Scientist: The surface this binder covers is mostly strands and loops, with a short stretch of helix, on endonuclease YncB, a thermonuclease family protein from Flavobacteriaceae. The design is a minibinder of 91 residues.

The target, possibly a single domain of the protein: MIKIKFYLFLFLCSALSFAKPLNGYVVAINDGDTFVLLDDTKTQHKIRLAEIDCPESGQPFGKNAKQFLSDLIFNKTVYCQVLNIDKYGREICKVYLEPNLKTYVSSELVKAGLAWHYKRYSNSIELDKFEKEARRCKRGLWAEPNAIAPWNWRRN

The starting binder: QHRKTAREWGEKALKQAEKEGKTDLANYIKKVLNGDFDPEEFIEFAKKQEEDGFEALQDVLLVALDQGKITEEEYKELMRELAEIEKEVSQ

Folding the sequences together gives this model.
């Protein structure tokens, strides 16, 4: 029993060390939460920002979110941690502006009121706090009383 | 799940264009998937597209880069030109 639990614990710990570093140059912004990166081997990666959902391009604030992401990362090197690959073939990443992982890109969009914390896929207490603050300050999306979440917008 | 290659993104864009009945877009994507890409032709085609065709055109450029039809610098410039065309169509 103890030996079996110990092996299971070691296996889970090994499984938890999976964030693959991916660094590269941002060559395109597709929308507020999706962009294209060229890595150091010149391989193309479509990146989906982890933990958030931005308005769709045809949705109110979609162009604002896209422009904000562009101003933040376009033509720059970013530092990513690959968490997963979604059913569409995009790499879901935590994306940072610096190699020391100081500035979290998803966090910046939430603070600006240009993205929802996507609670279906994230338990981040910090993103929840930042969204509440953006709502309280009526930033971006939250200046409107009836903002429609992108996952609901997509169903219409 | 595996990450999609440039060709797989292009093939998905083709299938979507066919599903939506966008015959000119589908034919253009198919041509580029077969290795037939010209930067001047791409820009002229992009100017004719409606707002909902620009995502597929980004995938066309990924395919062209992967096929070696354009350099990394040409890819970046074409992506910038495409964004400017999209911005004009959106106004």
């Amino acid at each position: 029993m103890i030996k079996i639990k110990f092996y299971l614990f070691l296996f889970l710990c090994s499984a938890l060390s999976f964030a693959k570093p991916l660094n590269g140059y941002v060559v395109a912004i597709n929308d507020g939460d999706t962009f294209v990166l060229l890595d150091d081997t010149k391989t193309q990666h479509k990146i989906r920002l982890a933990e958030i959902d931005c308005p769709e391009s045809g949705q109110p604030f979609g162009k604002n979110a896209k422009q904000f992401l562009s101003d933040l990362i376009f033509n720059k090197t970013v530092y990513c941690q690959v968490l997963n690959i979604d059913k569409y073939g995009r790499e879901i990443c935590k994306v940072y502006l610096e190699p020391n992982l100081k500035t979290y890109v998803s966090s910046e969009l939430v603070k600006a009121g240009l993205a929802w914390h996507y609670k279906r896929y994230s338990n981040s207490i910090e993103l929840d706090k930042f969204e509440k603050e953006a709502r309280r300050c009526k930033r971006g999306l939250w200046a409107e009383p009836n903002a429609i979440a992108p996952w609901n917008w997509r169903r219409n | 799940q595996h990450r999609k290659t440039a060709r797989e993104w292009g093939e998905k864009a083709l299938k979507q264009a066919e599903k939506e009945g966008k015959t000119d877009l589908a034919n253009y994507i198919k041509k580029v998937l077969n290795g037939d890409f010209d930067p001047e032709e791409f820009i002229e085609f992009a100017k004719k597209q409606e707002e909902d065709g620009f995502e597929a055109l980004q995938d066309v450029l990924l395919v062209a880069l992967d096929q070696g039809k354009i350099t990394e610098e040409e890819y970046k410039e074409l992506m910038r030109e495409l964004a400017e065309i999209e911005k004009e169509v959106s106004q």

How do they meet?

Colleague: Every structure and binding effect here is computed rather than measured. The binder's N-terminal loop and first helix lie against the target's Ile85 to Glu91 segment. Helix 4 meets target Asn30, Gln44 and Lys46, while helix 5 covers target Tyr25, Val27, Ala28 and Leu38. Each trial is compared with the parent, meaning the best design so far.

Scientist: What does L65I do in helix 4?

Colleague: It is predicted to be neutral, so the parent stays. Leucine and isoleucine both rest against target Gln44, which suggests that this contact tolerates a shift in side-chain branching.

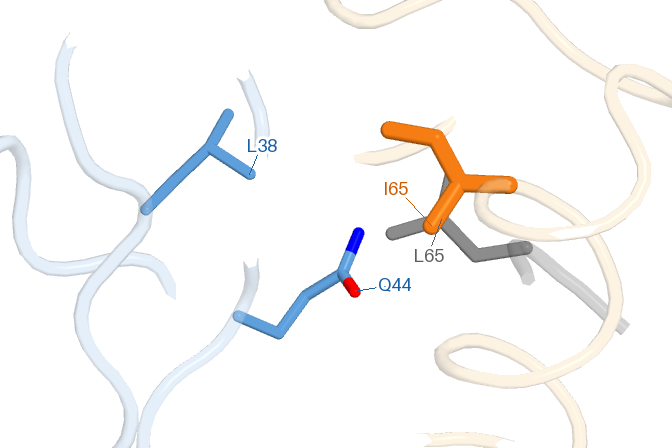
L65I beside target Leu38 and Gln44, with the old side chain gray, the new one orange and target residues blue. In every panel, a dashed line is a polar contact in that particular model; the description keeps to bonds found in a majority of the models.

Scientist: And D59Y/E86Q, in helices 4 and 5?

Colleague: The modelled interface deteriorates sharply. In the parent, binder Asp59 and Glu86 form salt bridges with target Lys46 and Lys66, respectively. The variant has no reliable placement on the target. Removing both negative charges is a plausible cause, but neither substitution can be blamed alone.

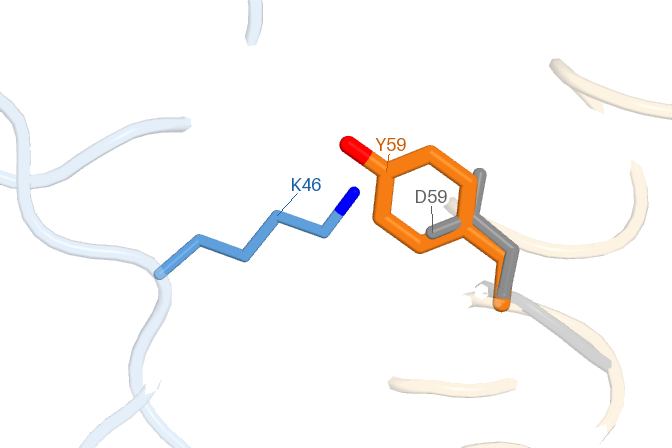
D59Y overlaid on the parent's pose, with target Lys46.

Scientist: How does Y75R fare in helix 5?

Colleague: It is far inferior by the score. Binder Tyr75 lies against target Val27, and with arginine the complex becomes uncertain. A flexible, charged side chain probably makes a poor replacement for a ring on this nonpolar patch.

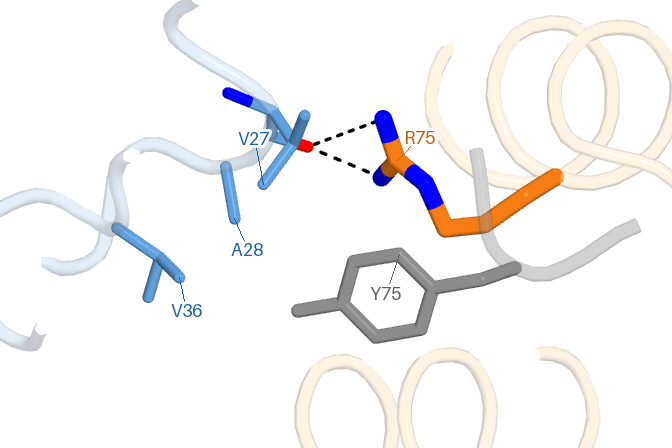
Y75R with target Val27, Ala28 and Val36.

Scientist: What about W9E, in helix 1?

Colleague: The score is about level, and Trp9 stays. Its ring contacts target Lys46, Tyr88, Gly89 and Arg90, whereas glutamate forms a salt bridge with Lys46. Binder Glu55 and Arg80 also pick up contacts with target Asn30 and Asn75. These gains may offset the lost ring packing.

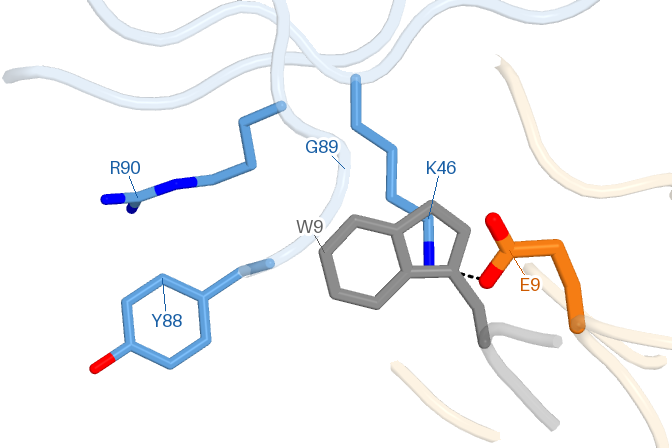
W9E with target Lys46, Tyr88, Gly89 and Arg90.

Scientist: What happens with H2R, in the N-terminal loop?

Colleague: It is computed to be favorable and becomes the parent. Both histidine and arginine only graze target Ile85 and Gly89, so local contacts don't explain it. The effect may be indirect: binder Lys76 gains packing against target Leu38, and binder Arg80 a hydrogen bond to target Tyr25.

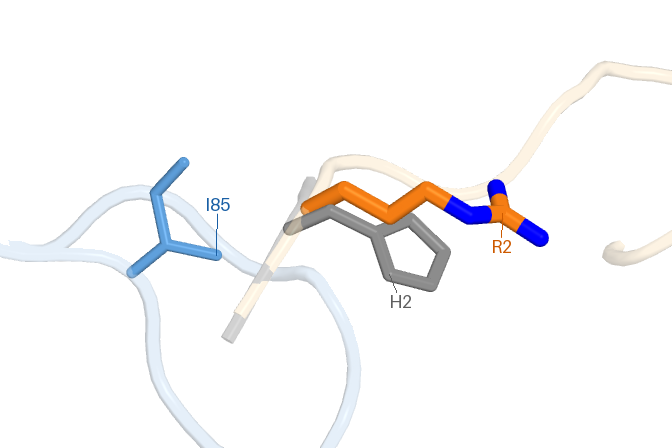
H2R beside target Ile85.

Scientist: And K4Y/D66Q, in that loop and helix 4?

Colleague: The modelled interface improves, and both are carried forward. Binder Lys4 hardly reaches target Tyr88 and Gly89, while tyrosine packs against both and hydrogen bonds to the backbone of target Lys87. Binder Asp66 has no stable partner, but glutamine hydrogen bonds to target Gln44, although binder Arg3 loses its bond to that residue's backbone. The ring, the longer neutral amide or both could be responsible.

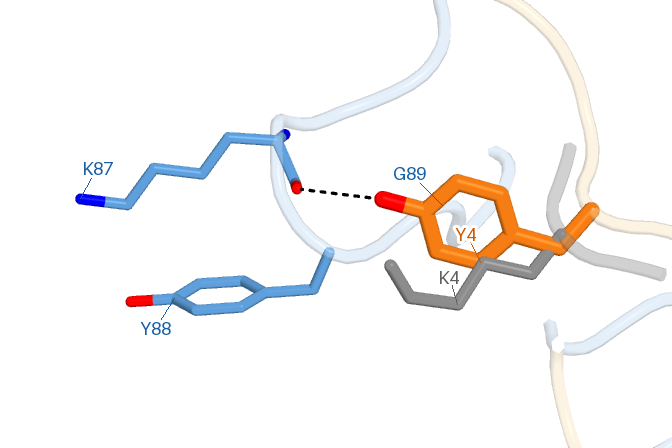
K4Y with target Lys87, Tyr88 and Gly89.

Scientist: What comes of M79F, in helix 5?

Colleague: It is predicted to be beneficial and joins the parent. Methionine contacts target Val27, while phenylalanine covers Ala28 too, so a broad, rigid ring seems to suit these small nonpolar residues. Binder Leu62, Leu65 and Tyr75 also gain contacts with target Gln44.

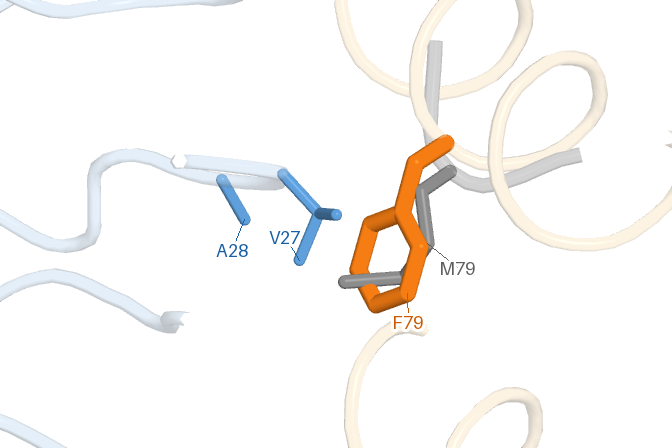
M79F with target Val27 and Ala28.

Scientist: How about Y4W/A83S, in the N-terminal loop and helix 5?

Colleague: Together they are predicted to be neutral, and neither is kept. Tryptophan still lies against target Tyr88 and Gly89, trading the hydrogen bond to Lys87 for a backbone bond to Gly89. Binder Ala83 packs against target Phe74, whereas serine only brushes target Lys66. Elsewhere, new hydrogen bonds accompany lost salt bridges, so the changes may cancel.

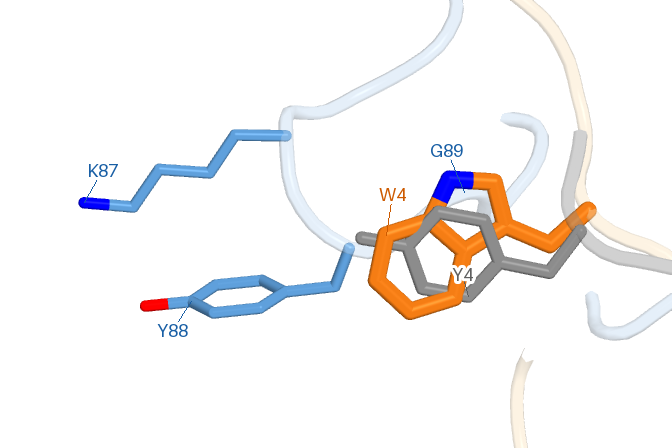
Y4W with target Lys87, Tyr88 and Gly89.

Scientist: What does Q1E do at the N-terminus?

Colleague: It is computed to be strongly unfavorable. Either side chain contacts target Ile85, Asp86 and Lys87, so the cause isn't obvious. A negative charge near Asp86 may be costly. Farther off, the loop gains hydrogen bonds, but binder Tyr75 loses its contacts with target Leu38 and Gln44.

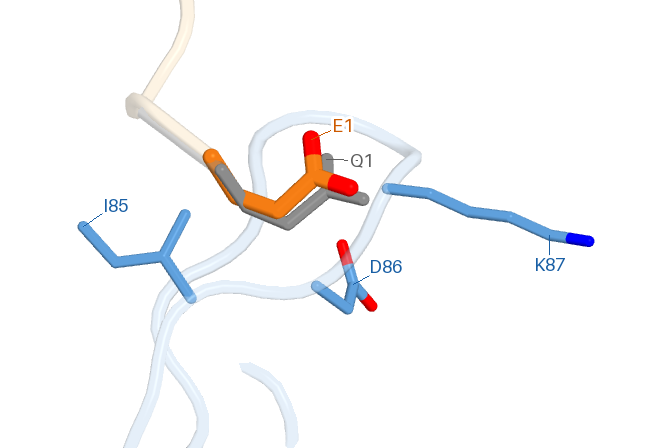
Q1E with target Ile85, Asp86 and Lys87.

Scientist: And E55I/E72N, in helices 4 and 5?

Colleague: That pair is far inferior by the score. Binder Glu55 only skims target Asn30 and Lys46, but binder Glu72 packs against target Leu38 and forms a salt bridge with Lys42. The variant finds no convincing bound arrangement. Losing that bridge may matter, though this trial cannot separate the substitutions.

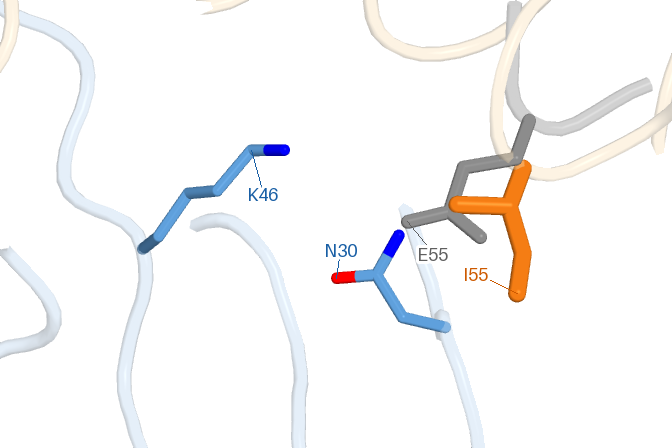
E55I with target Asn30 and Lys46.

Scientist: What is the effect of R80T, in helix 5?

Colleague: It is predicted to be highly deleterious. Binder Arg80 rests against target Asn75, and the threonine variant cannot be placed with confidence. One contact hardly explains so much, but threonine's shorter reach and lower helix propensity could contribute.

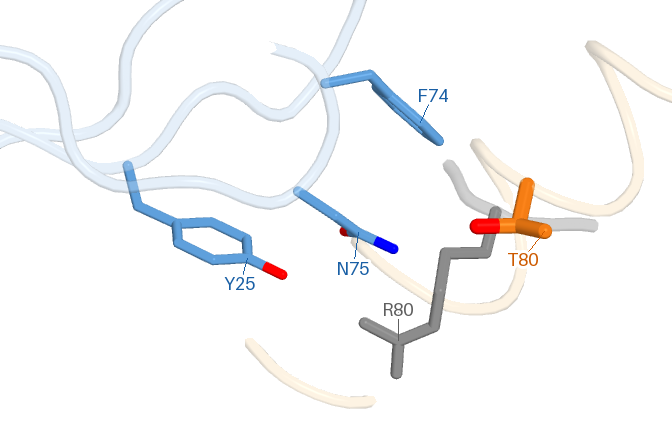
R80T with target Tyr25, Phe74 and Asn75.

Scientist: What about R3E, in the N-terminal loop?

Colleague: The modelled interface deteriorates badly. Binder Arg3 lies against target His45 and forms a salt bridge with target Glu91. With glutamate there is no dependable pose, plausibly because attraction to Glu91 turns into repulsion.

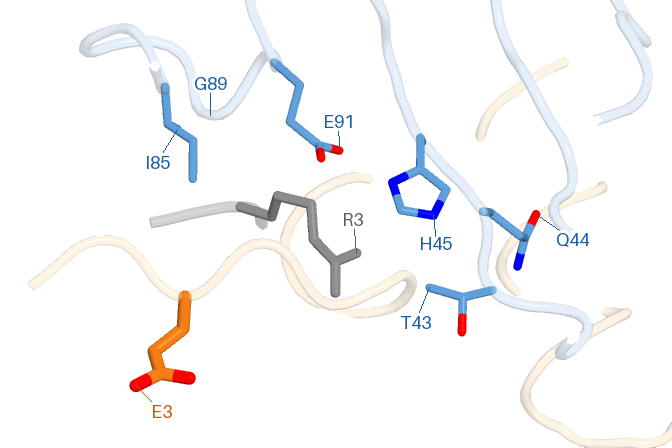
R3E overlaid on the parent's pose, with target residues including His45 and Glu91.

Scientist: And R3M at the same position?

Colleague: It too is computed to be strongly unfavorable, leaving the pose unresolved. Methionine is long and uncharged, so it would neither repel target Glu91 nor pair with it. The two trials together suggest that arginine's positive charge matters here.

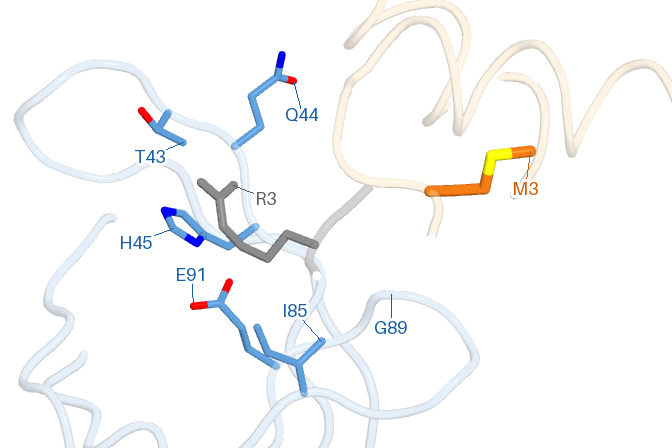
R3M overlaid on the parent's pose, with target residues including His45 and Glu91.

Scientist: How does L62F fare in helix 4?

Colleague: It is superior by the score and becomes the parent. Leucine contacts target Gln44 through packing and a backbone hydrogen bond, while phenylalanine spreads over Thr43 and Gln44. Binder Gln58 and Gln66 gain hydrogen bonds to target Gln44 and the Lys42 backbone, respectively, although binder Tyr4 loses its contacts with target Lys87 and Tyr88. The larger ring may seat helix 4 better along this strand.

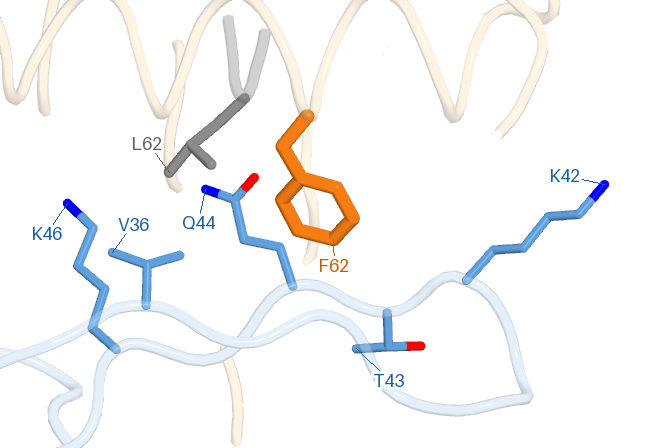
L62F with target Val36, Lys42, Thr43, Gln44 and Lys46.

Scientist: What happens with Y75W, in helix 5?

Colleague: It is predicted to be very deleterious. Binder Tyr75 now packs against target Leu38 and hydrogen bonds to Gln44. Tryptophan touches both, plus target Lys42, but lacks that bond. Despite some gains elsewhere, binder Arg3 loses its salt bridge, and binder Gln58 and Phe79 lose contacts with Gln44. Given the arginine result, the site seems to favor tyrosine's particular size and hydroxyl.

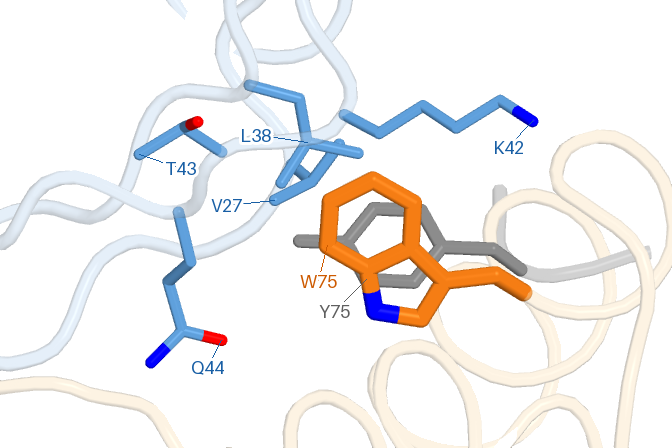
Y75W with target Val27, Leu38, Lys42, Thr43 and Gln44.

Scientist: And Q58K, in helix 4?

Colleague: The modelled interface deteriorates greatly. Binder Gln58 hydrogen bonds to target Asn30 and, through its backbone, to Gln44. Lysine keeps the Asn30 bond, loses the other, and reaches target Ala28 and the Ile29 backbone. It also brings a positive charge near target Lys66, and that repulsion may outweigh the added contacts.

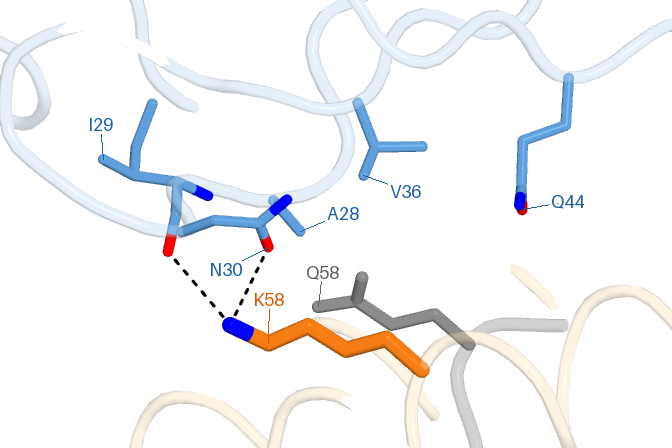
Q58K with target Ala28, Ile29, Asn30, Val36 and Gln44.

Scientist: What comes of F62E/E72S, in helices 4 and 5?

Colleague: The pair is computed to be highly unfavorable. In the parent, binder Phe62 covers target Thr43 and Gln44, and binder Glu72 leans on target Leu38. The variant yields no trustworthy complex. Swapping a ring for a charge and shortening residue 72 could each remove packing, and their shares are unknown.

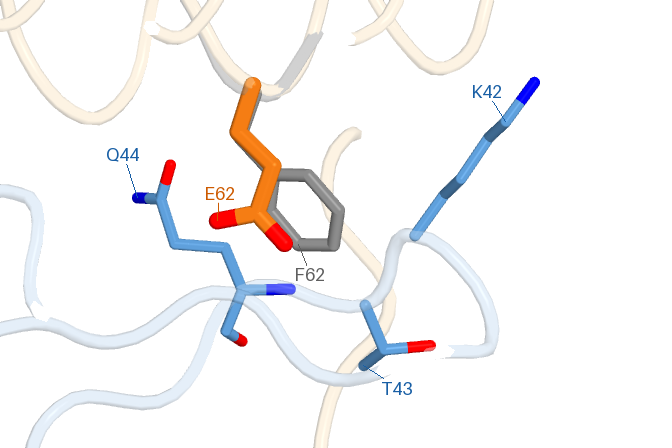
F62E overlaid on the parent's pose, with target Lys42, Thr43 and Gln44.

Scientist: What does E55D do in helix 4?

Colleague: It is predicted to be neutral, so Glu55 stays. Glutamate rests against target Asn30, while the shorter aspartate only grazes Asn30 and Lys46. That packing appears to matter little, at least when the charge is preserved.

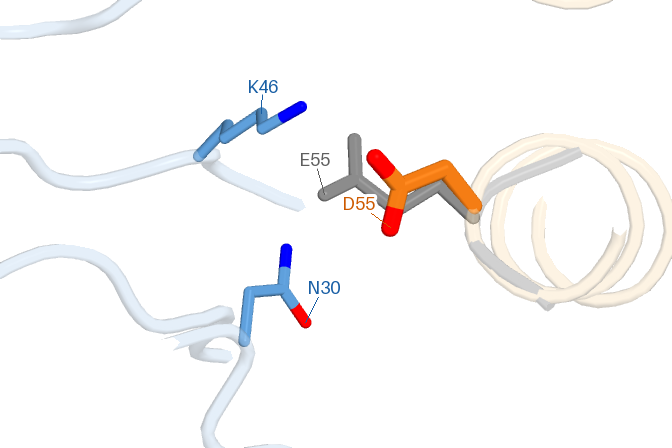
E55D with target Asn30 and Lys46.

Scientist: Which design is best overall?

Colleague: The one carrying H2R/K4Y/L62F/D66Q/M79F. It is far superior to the start by the score, and its interface is predicted with confidence.

Its sequence: QRRYTAREWGEKALKQAEKEGKTDLANYIKKVLNGDFDPEEFIEFAKKQEEDGFEALQDVLFVALQQGKITEEEYKELFRELAEIEKEVSQ

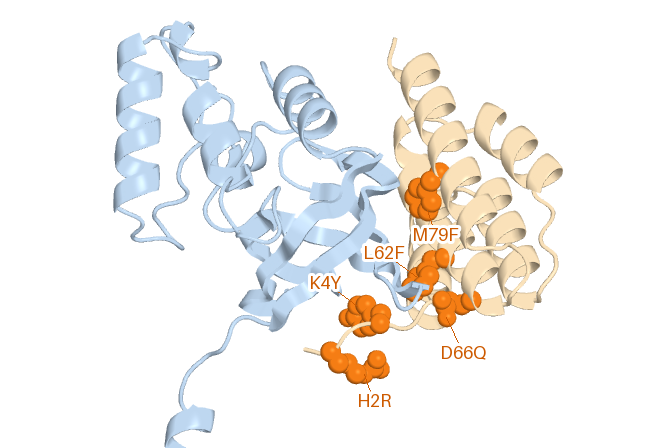
The final complex, with the target pale blue, the binder pale orange and side chains that differ from the start as orange spheres.

Scientist: So what does this target want from a binder?

Colleague: The predictions favor aromatic rings over its strands: binder Phe62 on target Thr43 and Gln44, binder Phe79 on target Val27 and Ala28, and binder Tyr75 on target Leu38 with a hydrogen bond to Gln44. Each has support from single substitutions.

Around those rings, they favor complementary charges, most clearly binder Arg3 with target Glu91. Binder Asp59 and Glu86 pair with target Lys46 and Lys66, though their evidence comes from a joint change. Neutral Gln58 on the binder suits target Asn30. Binder Tyr4 and Gln66 are favored as a pair, and Arg2 and Arg80 are worth keeping for less clear reasons. Binder positions 9, 55 and 65 show some latitude.

The predictions argue against glutamate at binder position 1, removing the positive charge at 3, lysine at 58, and arginine or tryptophan at 75. Shortening binder Glu72 also calls for caution, although it is never changed alone. Extra contacts are not enough in these models when they come with a like charge nearby or displace established hydrogen bonds and salt bridges.